The starting design is a nanobody that sits against a bacterial chromosome partitioning protein, touching it with all three CDR loops.

Target sequence: MKIIAIANQKGGVAKTTSTYNLAAAKAVASKKNRVLMIDLDPQASLTISCGLEPGTGNMEKYNICALFETDKHKQINPAECCFTVDATGLENLYLLPSDLELAVKEGNLIGTRNSDVRLYTALEQLAPYFDYCFIDCPPQLGTLLRNALTAANEVIVPSKTDYLSYRGLKALMETIEGIRSGDGARSLNPDLEFRGVIATLYKGSSNDHRDVLELLKKNYNVLGVVKDTVEVNRRLIEGLPIVLANKGAEVSGVYKNIADKIQK

Starting nanobody: QLQLVESGGGLVQAGGSMRLSCAASGSVMLQVMGWHRQAPGKQRELVAAIKMERINYDDSVKGRFTISRDNTKNTVYLQMNSLKVEDTAVYYCARPRNTYDDYYYWGQGTQVTVSS

In silico complex, binder last:
Amino acid sequence: MKIIAIANQKGGVAKTTSTYNLAAAKAVASKKNRVLMIDLDPQASLTISCGLEPGTGNMEKYNICALFETDKHKQINPAECCFTVDATGLENLYLLPSDLELAVKEGNLIGTRNSDVRLYTALEQLAPYFDYCFIDCPPQLGTLLRNALTAANEVIVPSKTDYLSYRGLKALMETIEGIRSGDGARSLNPDLEFRGVIATLYKGSSNDHRDVLELLKKNYNVLGVVKDTVEVNRRLIEGLPIVLANKGAEVSGVYKNIADKIQK
Amino acid sequence: QLQLVESGGGLVQAGGSMRLSCAASGSVMLQVMGWHRQAPGKQRELVAAIKMERINYDDSVKGRFTISRDNTKNTVYLQMNSLKVEDTAVYYCARPRNTYDDYYYWGQGTQVTVSS
């Protein structure tokens, strides 16, 4: 199973939009691609974007919190927490939904043994069911993000195309390298690779955005450029990714091209 | 769209056995799948549901009916033993739709008639 972490410490960078569109583009490319999305953010933005309400129905019990349960008598098979994203009509696109209690579960991991490998362990159990996994990471530098980066093969970083967001990339790169190198201890994921940056919310009419885009291209692998459009915001309400709602849009082409280069 | 196609219904004598099949157009392995029935003049009711190893039966069919699945064929089964006249109904394969609206995907239904 190929595991991609979608991460940034900054809000409003189209992280959830990029996760949903990359995963959906991969699922659309072939019905043989079994695609899992994981909502690892307590805010549950990806879950809501998929047309699901956190804590309702089966998702009250069967959600991301189950993967961080330390009491063996309460443990749930992670496969029971995977749901088709039926708003899309795709039979090969799944979500492991988030819940508001995830922040409490993160807190309960403090001082516990193996706190950084819980997601890795759960994904080993899910590997028979899926070919690709996309993790919508939380912005905080904490146990949840370390779990994602420990479990992932690669990291994609959606970054807003402004100077402050560009400057913020250094701290995230140091976090990724810390996981990869182990920071003077044994690395939990020495094979973790940074795939590249998606330059998001780009305004071609802005001189500042053009300058920042050139800085991004100079210093990082830029996978694609996503323009700031009404289409990106509108699709959250409808529960659909742009790659399905408007197949001909430039934004859809960008996500499809990135997804096509992700291979197991 | 997900399609569900039931088969295997028909006429059977009381005390007999029958197996219903539901062919799905997508994977059933990770899904909640169920059988519902509707007797004449009655509301549609859940008979059995399966997800992974978890199985739930209506009390009226426990010990007589068995839900199972074949993940390689994307098919869900309802084995009905010790059939009673009260089991006469249209049987529907169902899957909950994972959306805000709590709707189900339904099959067309298959008639089961138990004669005394």

Residues are numbered sequentially along each chain, not by an antibody scheme. CDR1 rests on the target's aromatic patch of Tyr94, Tyr129 and Phe130, CDR2 gathers around target Glu80, and CDR3 stretches from target Asp86 to the loop at Gly51. All structures here are predicted, and every verdict on binding is computed from them rather than measured. Each mutant is built on and compared with the incumbent, the best design so far.

What happens with valine in place of Arg54 and glutamine in place of Tyr100? The binder's Arg54 hydrogen-bonds to target Tyr62 and forms a salt bridge with Glu80, while its Tyr100 lies on target Gly51, Leu52 and Glu53.

Result: Predicted affinity falls sharply, and no reliable pose emerges. Losing the salt bridge and the ring together may loosen both CDR2 and CDR3.

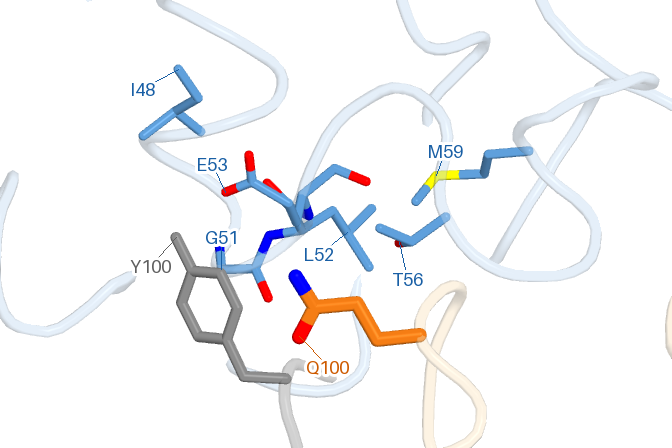
Glutamine (orange) in place of Tyr100 (gray), with target Gly51, Leu52 and Glu53 in blue. Only one of the repeated predictions is pictured each time, with dashes for its possible hydrogen bonds; some don't hold up in repeat predictions, and the text doesn't count them.

What about glutamate in place of Thr99 and leucine in place of Tyr100? In CDR3, the threonine grazes target Gly51, Leu52, Asp86 and Ala87, and the tyrosine's backbone bonds to Gly51.

Result: Predicted binding is reduced, and the pose shifts. Glu99 hydrogen-bonds to target Asn58, but Leu100 packs only against target Leu52. Binder Arg95 loses its salt bridge to target Asp86 and binder Asp101 approaches that same acid, probably a poor electrostatic trade.

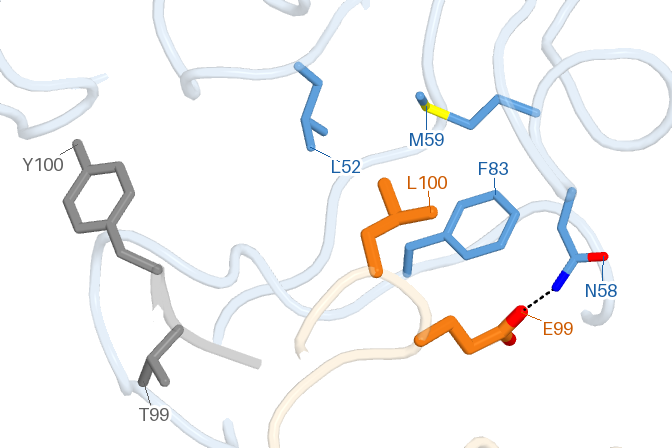
Glutamate in place of Thr99 and leucine in place of Tyr100, near target Leu52, Asn58 and Phe83.

How does the binder fare with glycine in place of Lys51 and histidine in place of Thr99? The CDR2 lysine hydrogen-bonds to the backbone of target Glu80, whereas the threonine makes only light contact.

Result: Predicted affinity is much lower, with no dependable pose. Glycine cannot supply the lysine's bond, though histidine may share the blame.

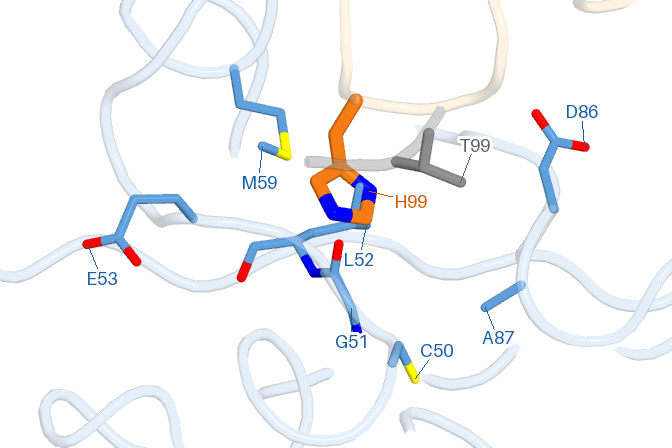
Histidine in place of Thr99, near target Gly51, Leu52 and Asp86.

What comes of arginine in place of Gly26 and lysine in place of Tyr105? The CDR1 glycine's backbone bonds to target Glu91, and the CDR3 tyrosine brushes target Asp86.

Result: Predicted affinity falls. Adding positive charge near acids seems reasonable, and the pose is too uncertain to explain the loss.

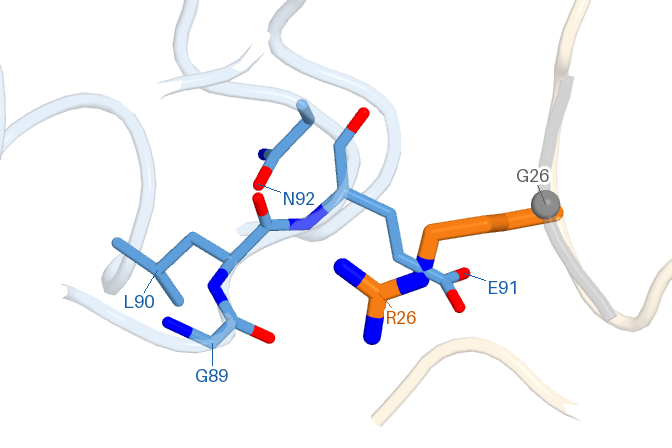
Arginine in place of Gly26, near target Gly89 and Glu91.

And aspartate in place of Leu30, with tryptophan in place of Tyr105? The CDR1 leucine nestles among target Tyr94, Tyr129 and Phe130, while the tyrosine only skims Asp86.

Result: Predicted binding is greatly reduced, and the binder cannot be placed with confidence. Burying a charge among aromatic rings is a likely cost, although the replacements are not separated.

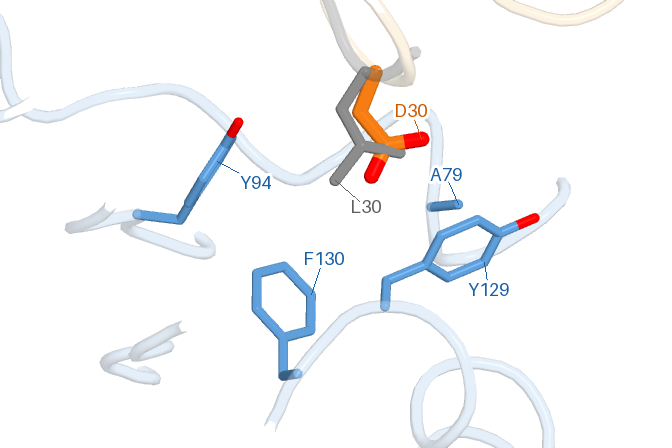
Aspartate in place of Leu30, beside target Tyr94, Tyr129 and Phe130.

What do lysine in place of Gly26 and leucine in place of Val32 do? Both are in CDR1, where the glycine's backbone bonds to target Glu91 and the valine grazes target Asn58.

Result: Predicted affinity rises, and this mutant becomes the incumbent. Lys26 lies along target Glu91 and hydrogen-bonds to the backbone of Gly89, while Leu32 still only grazes Asn58. Binder Ser27 takes over from Ser25 in bonding to target Glu91, and binder Met29 gains packing and a backbone bond with target Tyr94. A better-seated CDR1 plausibly explains the gain.

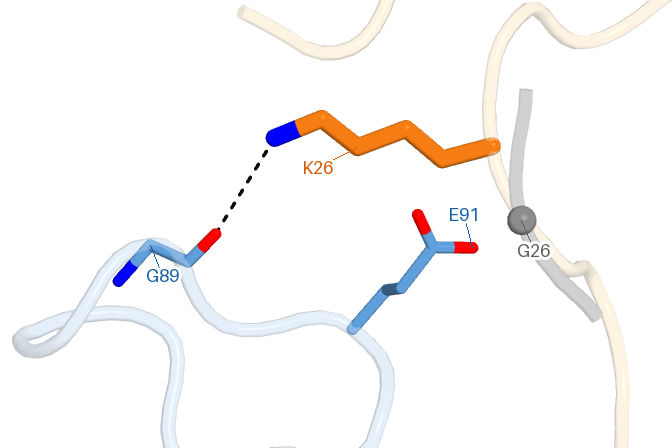
Lysine in place of Gly26, with target Gly89 and Glu91.

What follows from leucine in place of Met52 and asparagine in place of Asp102? The CDR2 methionine rests on target Ala79 and Glu80, and the CDR3 aspartate has no lasting contact.

Result: Predicted binding is improved, so both replacements are kept. Binder Leu52 retains the methionine's partners and also reaches target Tyr129. Asn102 stays out of steady contact, but removing a negative charge could also help against this acidic site.

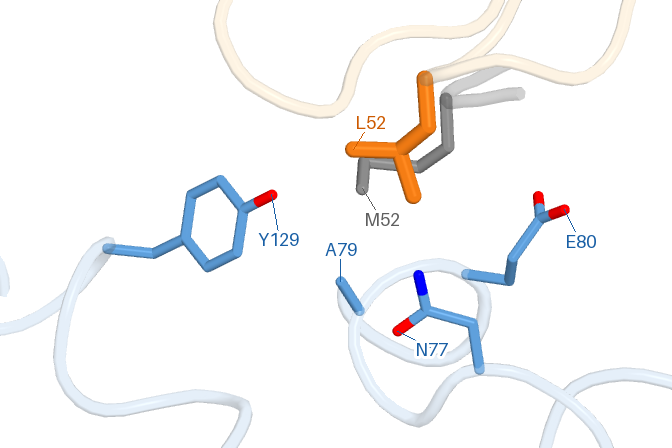
Leucine in place of Met52, with target Ala79, Glu80 and Tyr129.

How about arginine in place of Asn98 and serine in place of Thr99? The CDR3 asparagine hydrogen-bonds to target Thr84 and Asp86 and leans on Phe83, while the threonine brushes target Gly51, Leu52 and Asp86.

Result: Predicted affinity falls steeply, leaving no trustworthy pose. The long arginine probably cannot reproduce asparagine's close-set hydrogen bonds.

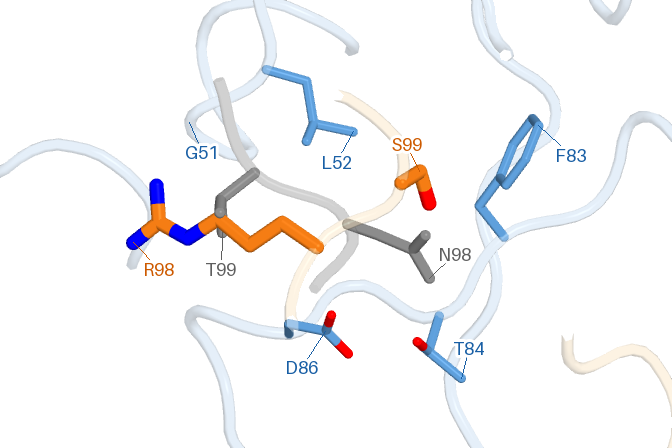
Arginine in place of Asn98 and serine in place of Thr99, near target Phe83, Thr84 and Asp86.

What is the effect of threonine in place of Leu32 and arginine in place of Tyr105? The outgoing residues lightly touch target Asn58 and Asp86, respectively.

Result: Predicted affinity is far lower, and the pose is unresolved. Such slight contacts do not explain this; perhaps these residues support the binder's own loops.

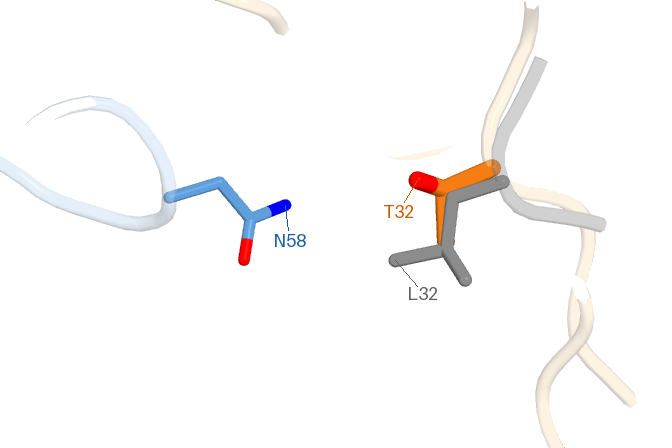
Threonine in place of Leu32, near target Asn58.

What changes with phenylalanine in place of Leu30 and threonine in place of Tyr100? The leucine occupies the aromatic patch, and the tyrosine now rests on target Gly51 and Glu53.

Result: Predicted binding is reduced, even though Phe30 adds target Ala79 and Cys82 to its contacts and Thr100 holds the Gly51 loop. Binder Lys26 loses its bond to target Gly89 and binder Met29 leaves Tyr94, suggesting that the larger ring unseats CDR1.

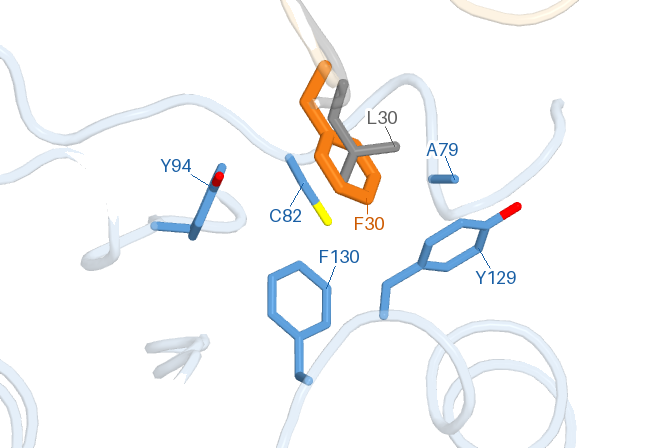
Phenylalanine in place of Leu30, among target Ala79, Cys82, Tyr94, Tyr129 and Phe130.

What if the binder carries glycine in place of Lys26 and phenylalanine in place of Asn98? The lysine engages target Gly89 and Glu91, and the asparagine bonds to target Thr84 and Asp86.

Result: Predicted affinity falls a long way. Gly26 scarcely reaches target Glu91, Phe98 packs only against target Phe83, and neighboring CDR1 contacts slip. Both loops appear to lose hydrogen bonds without compensation.

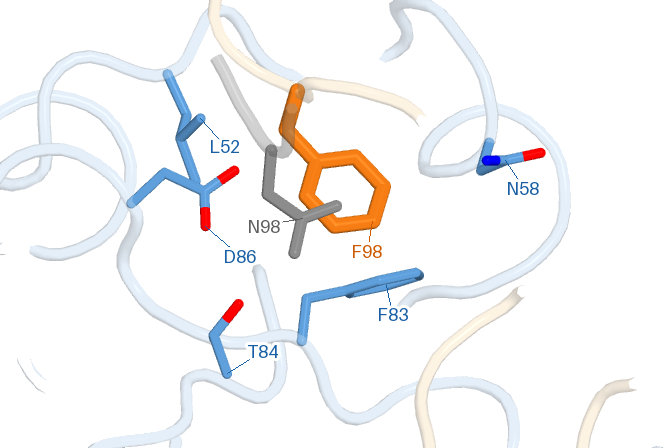
Phenylalanine in place of Asn98, with target Phe83, Thr84 and Asp86.

How do valine in place of Leu52 and tryptophan in place of Thr99 compare? The binder's leucine meets target Ala79, Glu80 and Tyr129, while its threonine skims Asp86 and the Gly51 loop.

Result: Predicted binding is strongly reduced. Trp99 makes extensive contact, including with target Met59, Phe83, Leu95 and Pro97, but Val52 misses Tyr129, and binder Lys26, Gln31 and Lys51 lose hydrogen bonds. The bulky ring may win its contacts at the other loops' expense.

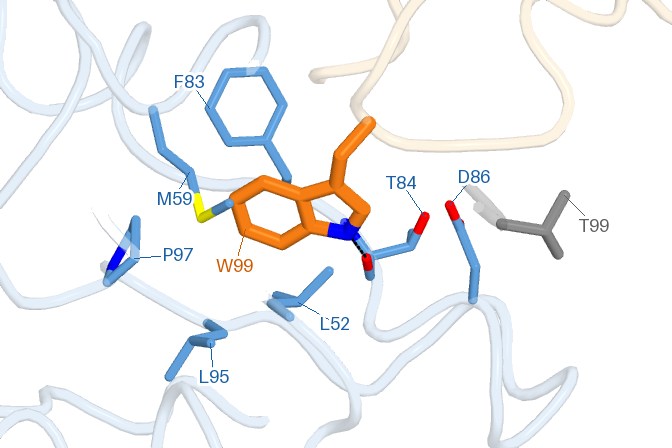
Tryptophan in place of Thr99, among target Met59, Phe83, Leu95 and Pro97.

What about serine in place of Tyr100 and leucine in place of Tyr105? The first tyrosine lies against target Gly51 and Glu53, and the second grazes Asp86.

Result: Predicted affinity is lower. Ser100 makes only a backbone bond to target Gly51, Leu105 has no steady partner, and CDR1 loses contacts with target Glu91 and Tyr94. Thinner packing in CDR3 may unsettle the wider interface.

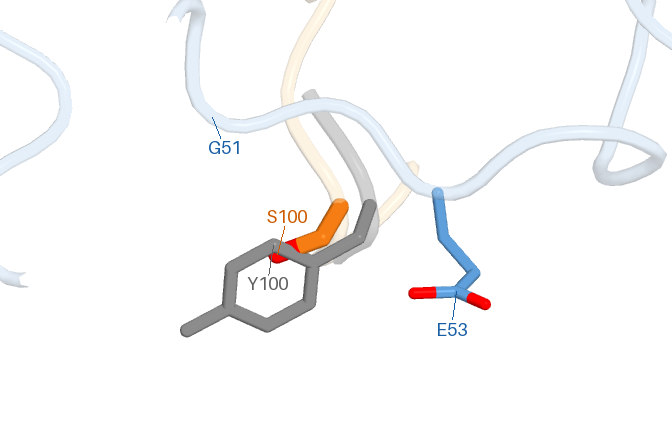
Serine in place of Tyr100, with target Gly51 and Glu53.

What happens with leucine in place of Arg95 and tyrosine in place of Asn98? Both outgoing CDR3 residues hold target Asp86, the arginine by a salt bridge and the asparagine by hydrogen bonds.

Result: Predicted affinity falls heavily, and no credible pose remains. The likely cause is losing both polar partners of Asp86 at once.

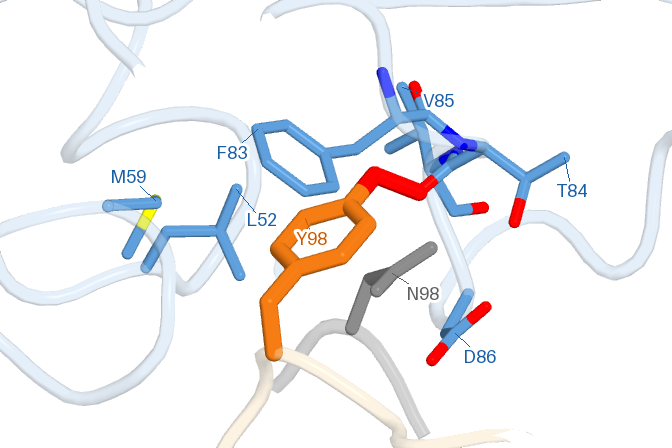
Tyrosine in place of Asn98, near target Phe83, Thr84 and Asp86.

And tryptophan in place of Asn98, with arginine in place of Tyr100? The asparagine engages target Phe83, Thr84 and Asp86, and the tyrosine covers target Gly51 and Glu53.

Result: Predicted affinity is higher, making this the new incumbent. Trp98 gives up the side-chain hydrogen bonds but keeps a backbone bond to target Asp86 and packs against Asn58, Phe83 and Asp86. Arg100 forms a salt bridge with target Glu53 and bonds to the backbones of Ile48 and Gly51. Broad packing and charge pairing probably outweigh the lost bonds, though neither replacement can be credited alone.

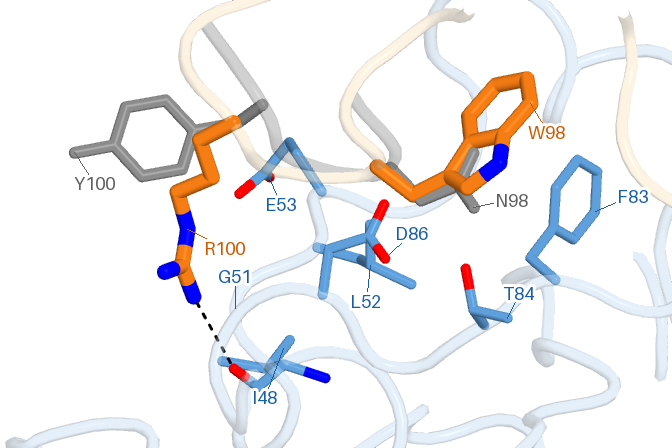
Tryptophan in place of Asn98 and arginine in place of Tyr100, with target Ile48, Glu53, Phe83 and Asp86.

What comes of tyrosine in place of Leu30 and histidine in place of Leu52? Both binder leucines touch target Tyr129, the first also meeting Tyr94 and Phe130, the second Ala79 and Glu80.

Result: Predicted binding is much reduced, with no settled pose. Larger, more polar rings may fit poorly on this mostly nonpolar surface.

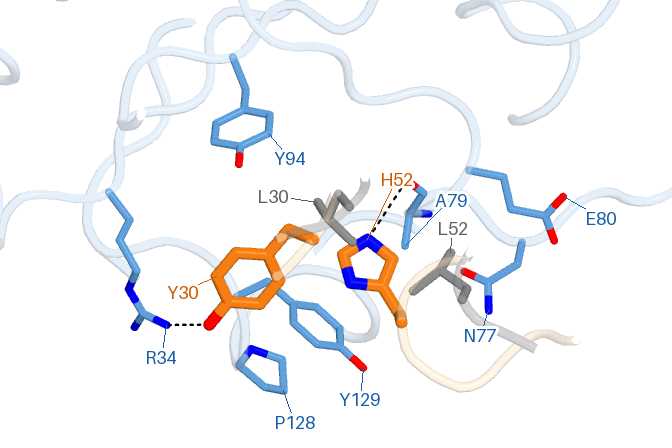
Tyrosine in place of Leu30 and histidine in place of Leu52, near target Ala79, Glu80, Tyr94 and Tyr129.

The best design overall carries Lys26, Leu32, Leu52, Trp98, Arg100 and Asn102. Its predicted affinity is far higher than the starting design's, and its interface is modelled with confidence.

Final nanobody: QLQLVESGGGLVQAGGSMRLSCAASKSVMLQLMGWHRQAPGKQRELVAAIKLERINYDDSVKGRFTISRDNTKNTVYLQMNSLKVEDTAVYYCARPRWTRDNYYYWGQGTQVTVSS

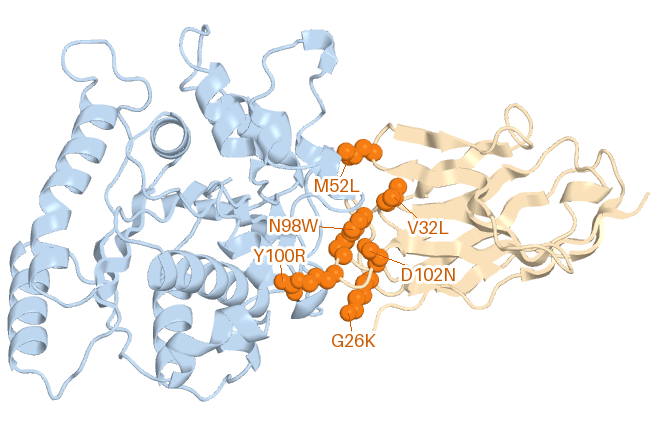
The final complex, with the target pale blue, the binder pale orange and the side chains that differ from the start as orange spheres.

Against this target, the predictions favor moderate hydrophobic side chains on the aromatic patch and positive ones facing the acids. Leucines at binder positions 30 and 52 suit the surface around target Tyr129. Binder Arg54, Arg95 and Arg100 pair with target Glu80, Asp86 and Glu53, respectively, while binder Lys26 and Lys51 bond to the target's backbone. Position 98, over target Phe83 and Asp86, does well as asparagine, and better as tryptophan when paired with Arg100.

Because replacements come in pairs, the warnings are tentative. The predictions disfavor a charge or a ring at binder position 30, valine or histidine at 52, arginine, phenylalanine or tyrosine at 98, and smaller neutral residues at 100. They also favor keeping binder Thr99 and Tyr105, and avoiding contacts in one loop that cost the others their hold.